Mutating a minibinder against a CopZ zinc binding domain-containing protein

The target is a CopZ zinc binding domain-containing protein from Bacillales.

Target sequence: MSDCCSTNVQEVSEKSGSELCPACKEKGKKVKVITLKSMLKPTILSTLNAGLTHYFCSTSKCDVVYFDTDEKKYLTSEVKVSVHQKNSSSDVPICYCFGWTKERIKQSVEEEYVPNPVEHIRENIKEHRCGCEVNNPQGSCCLANVTSYIKSLPK

Starting binder sequence: MRTFSSKREAAEFLIERLEEAARLSGEAFYEAADYIAEVFKQYKSEEDARDLKRIIEVMEYGSGGSPGSSWHKENAKENTREFIEALAR

Computed backbone of the complex, before any changes:
Amino acid sequence: MSDCCSTNVQEVSEKSGSELCPACKEKGKKVKVITLKSMLKPTILSTLNAGLTHYFCSTSKCDVVYFDTDEKKYLTSEVKVSVHQKNSSSDVPICYCFGWTKERIKQSVEEEYVPNPVEHIRENIKEHRCGCEVNNPQGSCCLANVTSYIKSLPK
Amino acid sequence: MRTFSSKREAAEFLIERLEEAARLSGEAFYEAADYIAEVFKQYKSEEDARDLKRIIEVMEYGSGGSPGSSWHKENAKENTREFIEALAR
């Protein structure tokens, strides 16, 4: 049971630093190539090997945003947008598709959820208008990030 | 289908079409997105053209009148423009 999380991802492991960020050694989250195609600056995009598996590094003190299975790194300076995991400013979006920044979410909570960010995001997802793989550096739904942020706010 | 003497000329043409598409909605928008992707495909791969079309289409996804929808469109438009510009490299 002690290795249950790694059992299915027990890739053969001598080469298997591939899910770990080459810089901070924390586990990355798999991300689709289209996210990198959307997020990387044009001068960096030509270096992208679309045939490899890519990961998003969410570590706040790490300058690496993306890495691939050959351990090529893409840094915050090479990405078009501020990445909220790397930038603590309240004006950076947690939900990029709909512009939900920490500041806007706090205002919503103070105004008794009018508008409600979670409900707004869910409604758009229900309509199959999720742009997260293109608009969000993490390449996935921001809902868990928004929900987590709301739970962290003082009551 | 229009062709161009260089990738740079094609990119400049496509960026102009993207600006026009950004002012459209509904069927007209999707027709413009299809056209941009088809021209782009002549100079890149089928896979890149599909990805470009997906990126363009995200511009329309936030049009439901929700707070922050301008972020959605603006970000997707800028990302699309930059993806097209990479064509010239």

All structures here are predicted, and every binding outcome is computed from them rather than measured.

What happens when the starting binder takes D51→L and V58→L, both in helix 3? D51 lies against target I34 and forms a salt bridge with target K37, while V58 rests on target G131 and V134. The pair is strongly disfavored by the calculation, so the start remains the incumbent, the best design so far. No reliable bound arrangement emerges, leaving no new contacts to inspect. Loss of the salt bridge or crowding at position 58 could be responsible, but this step cannot separate them.

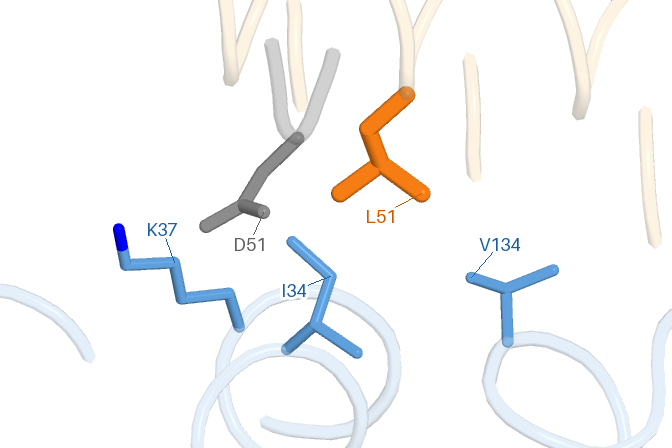
D51→L near target I34, K37 and V134, with the old side chain gray, the new one orange and target residues blue. Only one of the repeated predictions is pictured each time, with dashes for its possible hydrogen bonds; the discussion ignores those that don't recur across predictions.

How does E82→Q fare in helix 4, where the glutamate touches target P42 and pairs with the charge of target K80? Predicted binding is about the same, and the incumbent stays. Q82 keeps both neighbors and replaces the salt bridge with a hydrogen bond, while binder W71 loses contact with target P93. At this side-chain length, a neutral polar group seems to serve about as well as an acid.

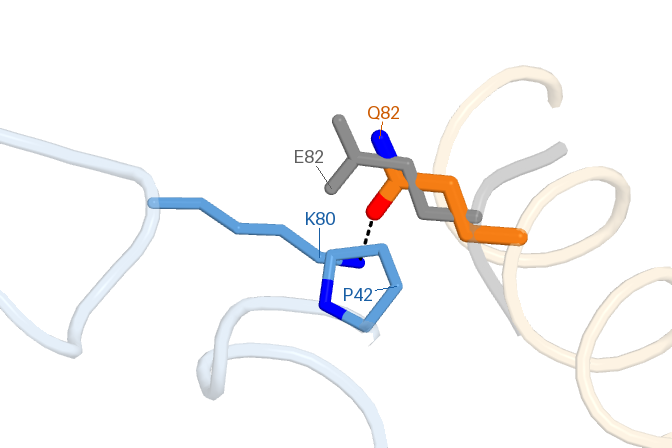
E82→Q beside target P42 and K80.

What about E78→S together with E82→D? In helix 4, E78 has no consistent target partner, and E82 meets target P42 and K80. The result is a large predicted gain, and both mutations enter the incumbent. D82 retains the packing and salt bridge, and S78 grazes K80. Binder H72 and N75 gain hydrogen bonds to the target backbone at R129 and Y96, respectively, and binder N79 settles against target S38. Shorter side chains may let the helix sit more snugly, though neither mutation can be credited alone.

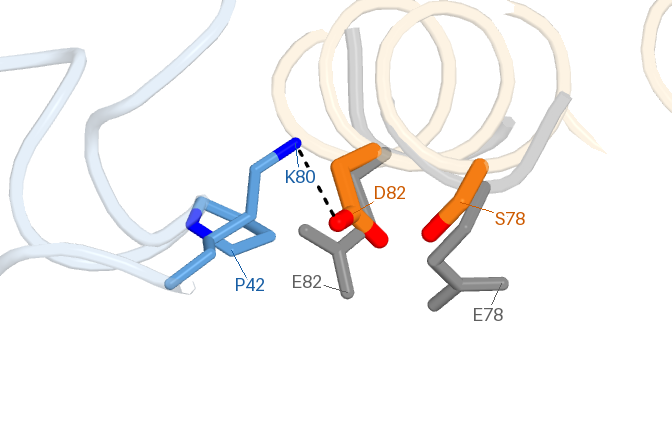
E78→S and E82→D with target P42 and K80.

What does H72→Q do in helix 4? The histidine rests on target C97 and hydrogen-bonds to the backbone of target C97 and R129. Glutamine is favored by the calculation and is carried forward. It keeps the C97 packing and the R129 bond, and adds hydrogen bonds to the target's G131 backbone and N135. A slender, flexible side chain probably fits this site more easily than a ring.

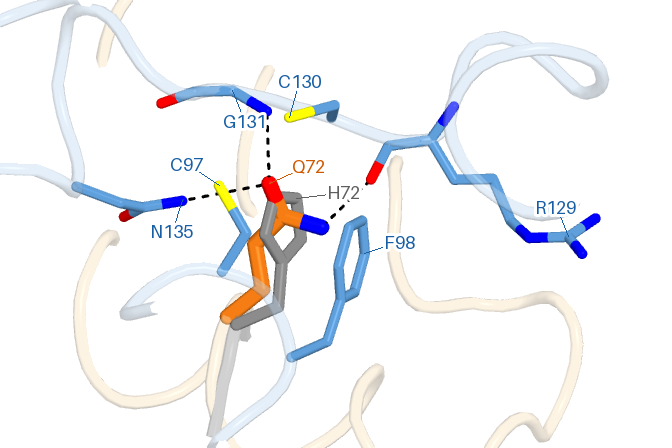
H72→Q among target C97, F98, R129, G131 and N135.

How does the calculation treat A76→H, at a helix 4 alanine that only brushes target N135? It predicts weaker binding, so alanine stays. H76 hydrogen-bonds to N135 and some contacts appear elsewhere, but binder W71 comes away from target G99 and binder Q72 from target C97. The larger side chain may displace its neighbors, costing more than the new bond returns.

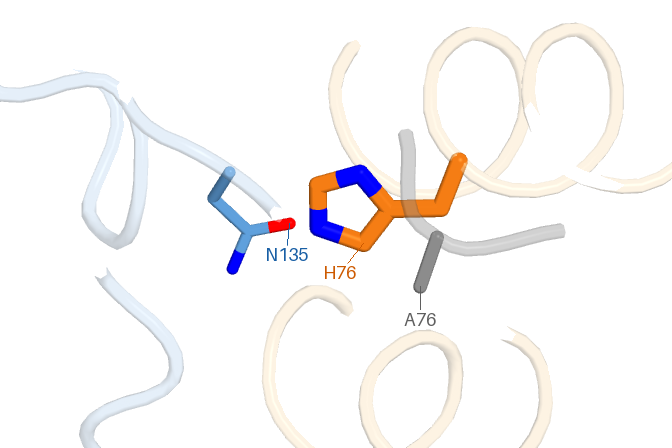
A76→H next to target N135.

What follows from D51→E, which lengthens the helix 3 acid that touches target I34 and forms a salt bridge with target K37? A large predicted loss follows, and the incumbent keeps D51. E51 makes the same contacts, but target S38 loses its packing with binder I55 and its hydrogen bond with binder N79, and binder S78 loses its bond to target K80. Accommodating the extra methylene probably shifts the binder, so length appears to matter even when charge is preserved.

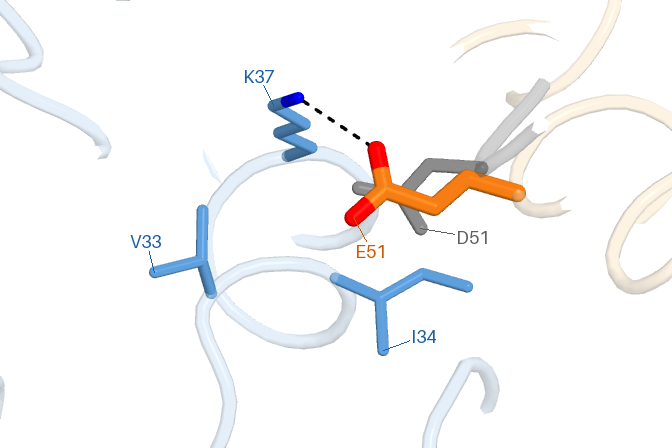
D51→E beside target V33, I34 and K37.

What is the effect of G68→T in the loop before helix 4, where glycine lightly touches target C97, F98 and H120? It is predicted to weaken binding and is not kept. T68 finds no stable partner, and binder V58, Y61 and Q72 all lose contact with target G131. Threonine branches close to the backbone and may bend the loop in a way that disturbs the neighboring helices.

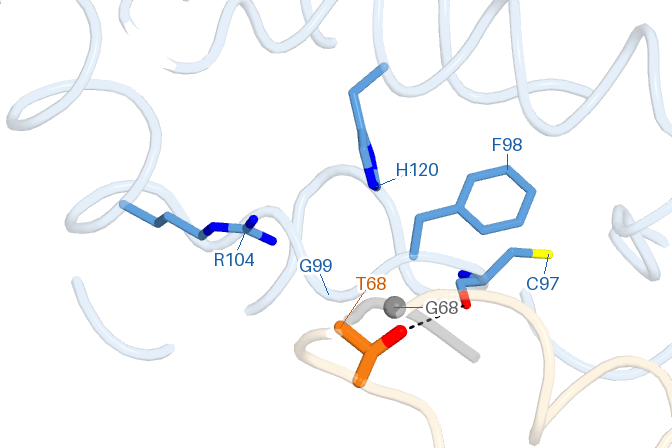
G68→T with target C97, F98, R104 and H120.

How do Y61→Q and F83→E fare together? Y61 in helix 3 covers target R129, C130 and G131, and F83 in helix 4 leans on target K37. The calculation strongly disfavors this step, leaving the incumbent unchanged. Q61 holds only R129, and E83 makes just glancing contact with target K37 and L45. New hydrogen bonds from binder N75 and N79 do not make up the difference. Lost aromatic packing is a likely cause, though each mutation's share is unknown.

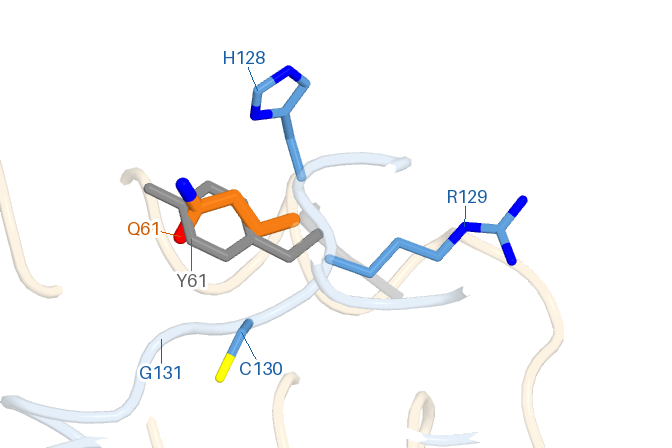
Y61→Q alongside target H128, R129, C130 and G131.

What happens with Q72→M? The binder's glutamine touches target C97 and hydrogen-bonds to target N135 and the backbone of R129 and G131. The prediction is essentially unchanged, and Q72 stays. M72 nestles against target C97, F98 and R129, and its backbone hydrogen-bonds to that of C97. Nonpolar packing apparently can replace the side-chain bonds, which suggests that a flexible shape matters more here than polarity.

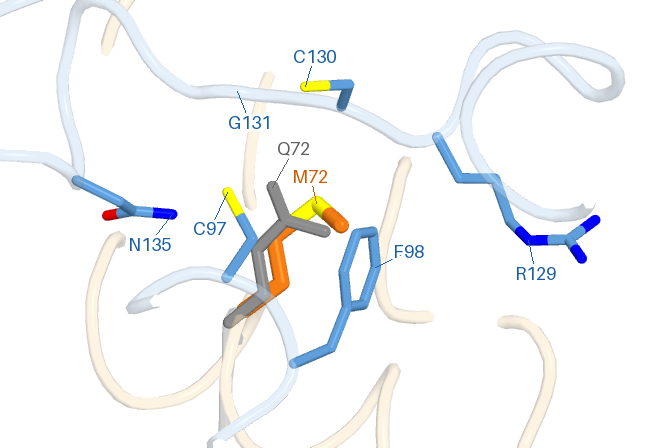
Q72→M among target C97, F98, R129, G131 and N135.

What comes of combining I55→M with G68→F? I55 in helix 3 sits against target I34, S38 and V134, while the loop glycine skims target C97, F98 and H120. The calculation finds little difference, so neither is adopted. M55 trades I34 for target K37, and F68 reaches target R104. Binder Q72 picks up target F98 but loses its bonds to the target backbone. Gains and losses may cancel, and the effect of either mutation alone remains open.

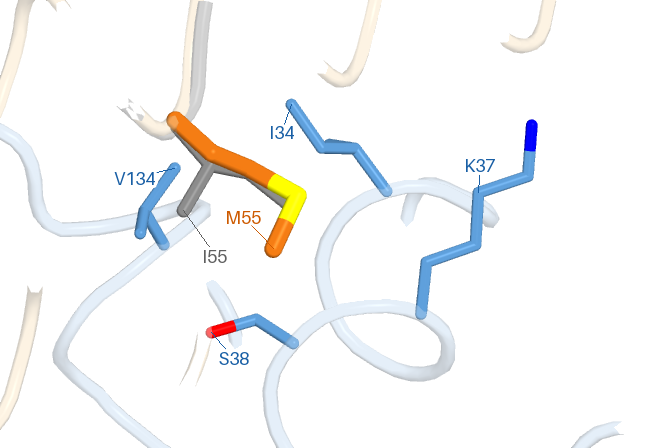
I55→M with target I34, K37, S38 and V134.

How does R89→Q fare at the binder's C-terminus, where arginine touches target T43? It is predicted to strengthen binding and joins the incumbent. Q89 lies against target P42 as well as T43. A shorter, neutral side chain may settle more readily on this uncharged patch at the start of a target helix.

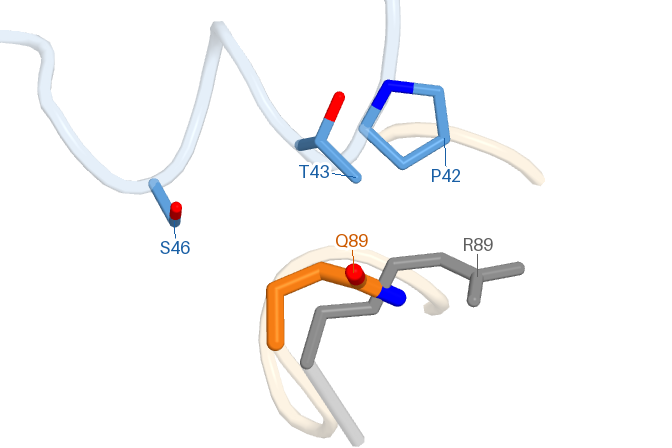
R89→Q near target P42, T43 and S46.

What do N75→T and F83→D do to helix 4? N75 lightly contacts target Y96 and N135, and F83 rests against target K37 and L45. They bring a large predicted loss and are dropped. T75 only grazes N135, and D83 scarcely reaches the ring's former partners. Binder E85 and Q89 leave target P42, and binder S78 loses its bond to target K80. Both steps with an acid at 83 fare badly, suggesting a need for nonpolar bulk, although neither isolates that position.

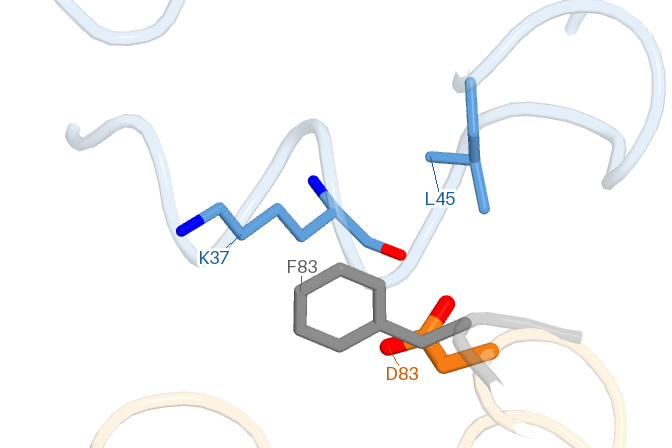
F83→D beside target K37 and L45.

Where does N79→Y leave the design? This helix 4 asparagine hydrogen-bonds to target S38, K80 and the backbone of V134. Predicted binding stays about level, and the incumbent stands. Y79 instead presses against target M39, K80 and V81, while binder S78 loses its bond to K80. The ring's packing plausibly offsets the missing hydrogen bonds.

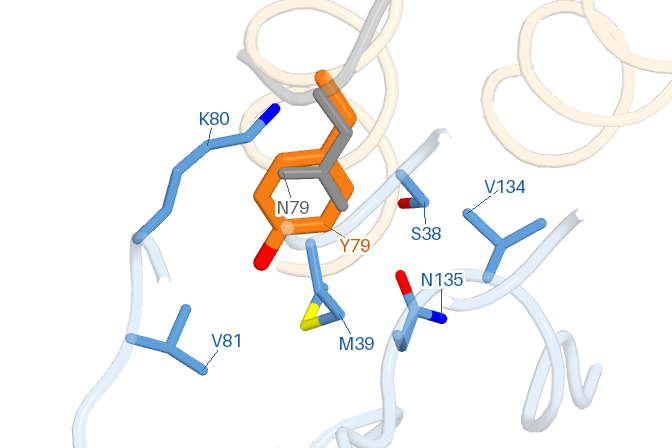
N79→Y among target S38, M39, K80, V81 and V134.

What results from Y61→R with Q72→Y? Binder Y61 spans target R129 to G131, and Q72 bonds to that stretch of backbone and to target N135 while touching C97. The pair is predicted to weaken binding greatly and is set aside. R61 touches R129 and bonds to the C130 backbone, while Y72 contacts C97, R129 and C130 and keeps the backbone bonds. These contacts do not readily explain so large a loss. Reduced packing at 61, a rigid ring at 72, or both may contribute.

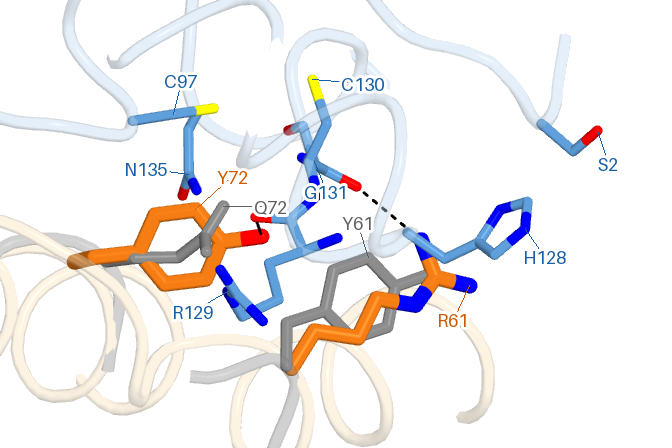
Y61→R and Q72→Y with target C97, R129, C130, G131 and N135.

How does G68→L fare, given that the loop glycine now brushes target F98 and R104? It is strongly disfavored by the calculation, and glycine remains. L68 has no lasting target contact, so the contacts say little about why. The loop may depend on glycine's backbone freedom. Bulk alone is a doubtful explanation, since phenylalanine is tolerated alongside I55→M, perhaps because its contact with R104 compensates.

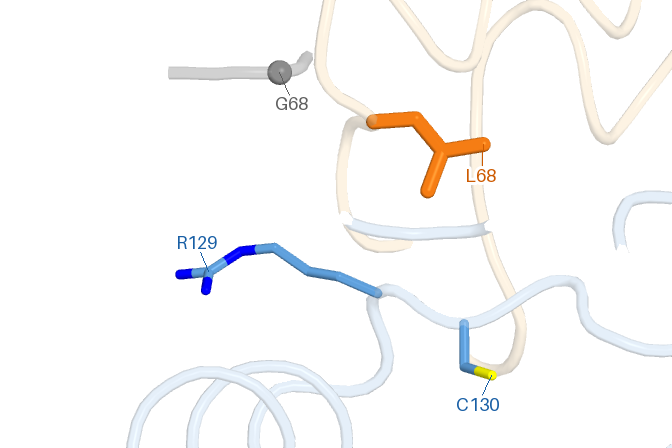
G68→L with target R129 and C130, the old binder overlaid on the new pose.

What does N79→H make of the asparagine's hydrogen bonds to target S38, K80 and V134? There is no clear predicted gain or loss, so N79 is retained. H79 keeps a bond to K80 and fits against target S38, M39, K80 and V134. As with tyrosine, added packing seems to balance lost polar contacts.

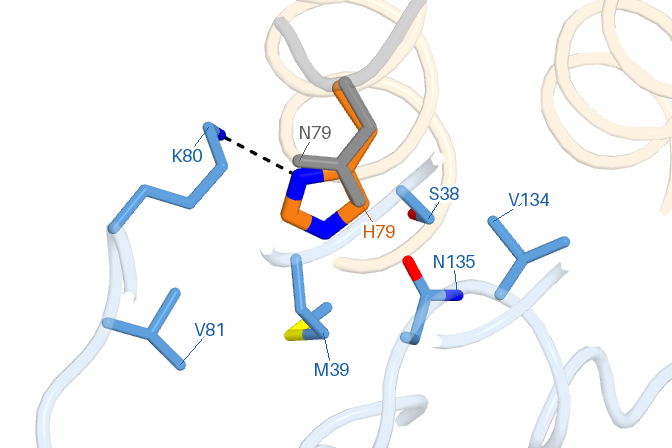
N79→H among target S38, M39, K80 and V134.

What happens when P67→R accompanies N79→A? The loop proline skims target R104, P115 and H120, and N79 bonds to target S38, K80 and V134. The calculation rates this step about even, and the incumbent is unchanged. R67 lies against R104, bringing like charges close, and A79 touches only S38. Binder W71 moves from target P93 and G99 to Y96 and N135. The hydrogen bonds of N79 appear dispensable, though these rearrangements could mask a cost.

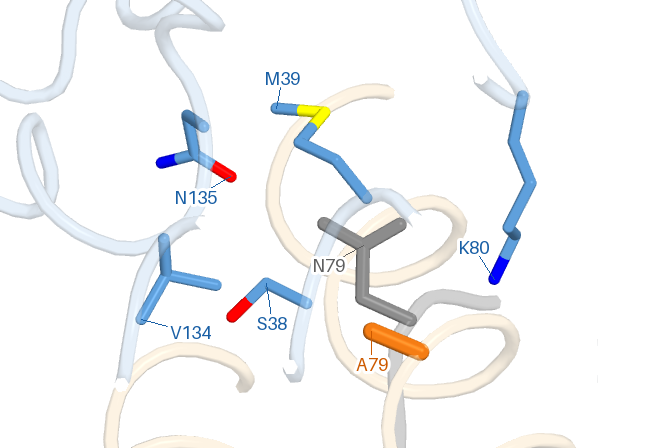
N79→A with target S38, M39, K80, V134 and N135.

The best design overall carries H72→Q, E78→S, E82→D and R89→Q. It shows a large predicted gain over the start, and its interface is modelled with confidence.

Final binder sequence: MRTFSSKREAAEFLIERLEEAARLSGEAFYEAADYIAEVFKQYKSEEDARDLKRIIEVMEYGSGGSPGSSWQKENAKSNTRDFIEALAQ

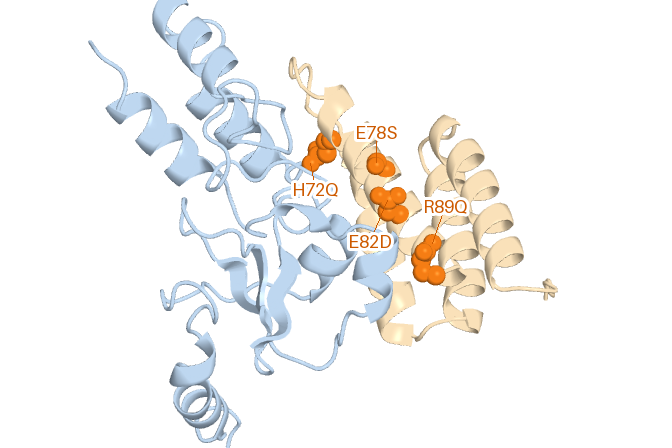
The final complex, with the target pale blue, the binder pale orange and side chains that differ from the start as orange spheres.

Against this target, the predictions favor an interface carried by binder helices 3 and 4. On helix 3, they favor a short acid at 51, which joins D48 in pairing with target K37. Nonpolar I55 and V58 cover the target surface around I34 and V134, and aromatic Y61 lies along target R129 to G131. On helix 4, they favor a flexible glutamine or methionine at 72, the short pair S78 and D82 beside target K80, and phenylalanine at 83 against target K37 and L45. At the C-terminus, glutamine is preferred to arginine beside target P42 and T43. The evidence for positions 55, 58, 61, 78 and 83, and for aspartate at 82, comes only from paired mutations. Position 79 accepts a range of side chains.

The predictions argue against lengthening the acid at 51, putting histidine at 76, or placing threonine or leucine at 68. They also disfavor the combinations that put leucines at 51 and 58 or exchange the rings at 61 or 83 for polar or charged groups. Overall, they favor side chains that let both helices stay seated, since an added hydrogen bond or a preserved salt bridge may not pay for contacts disturbed nearby.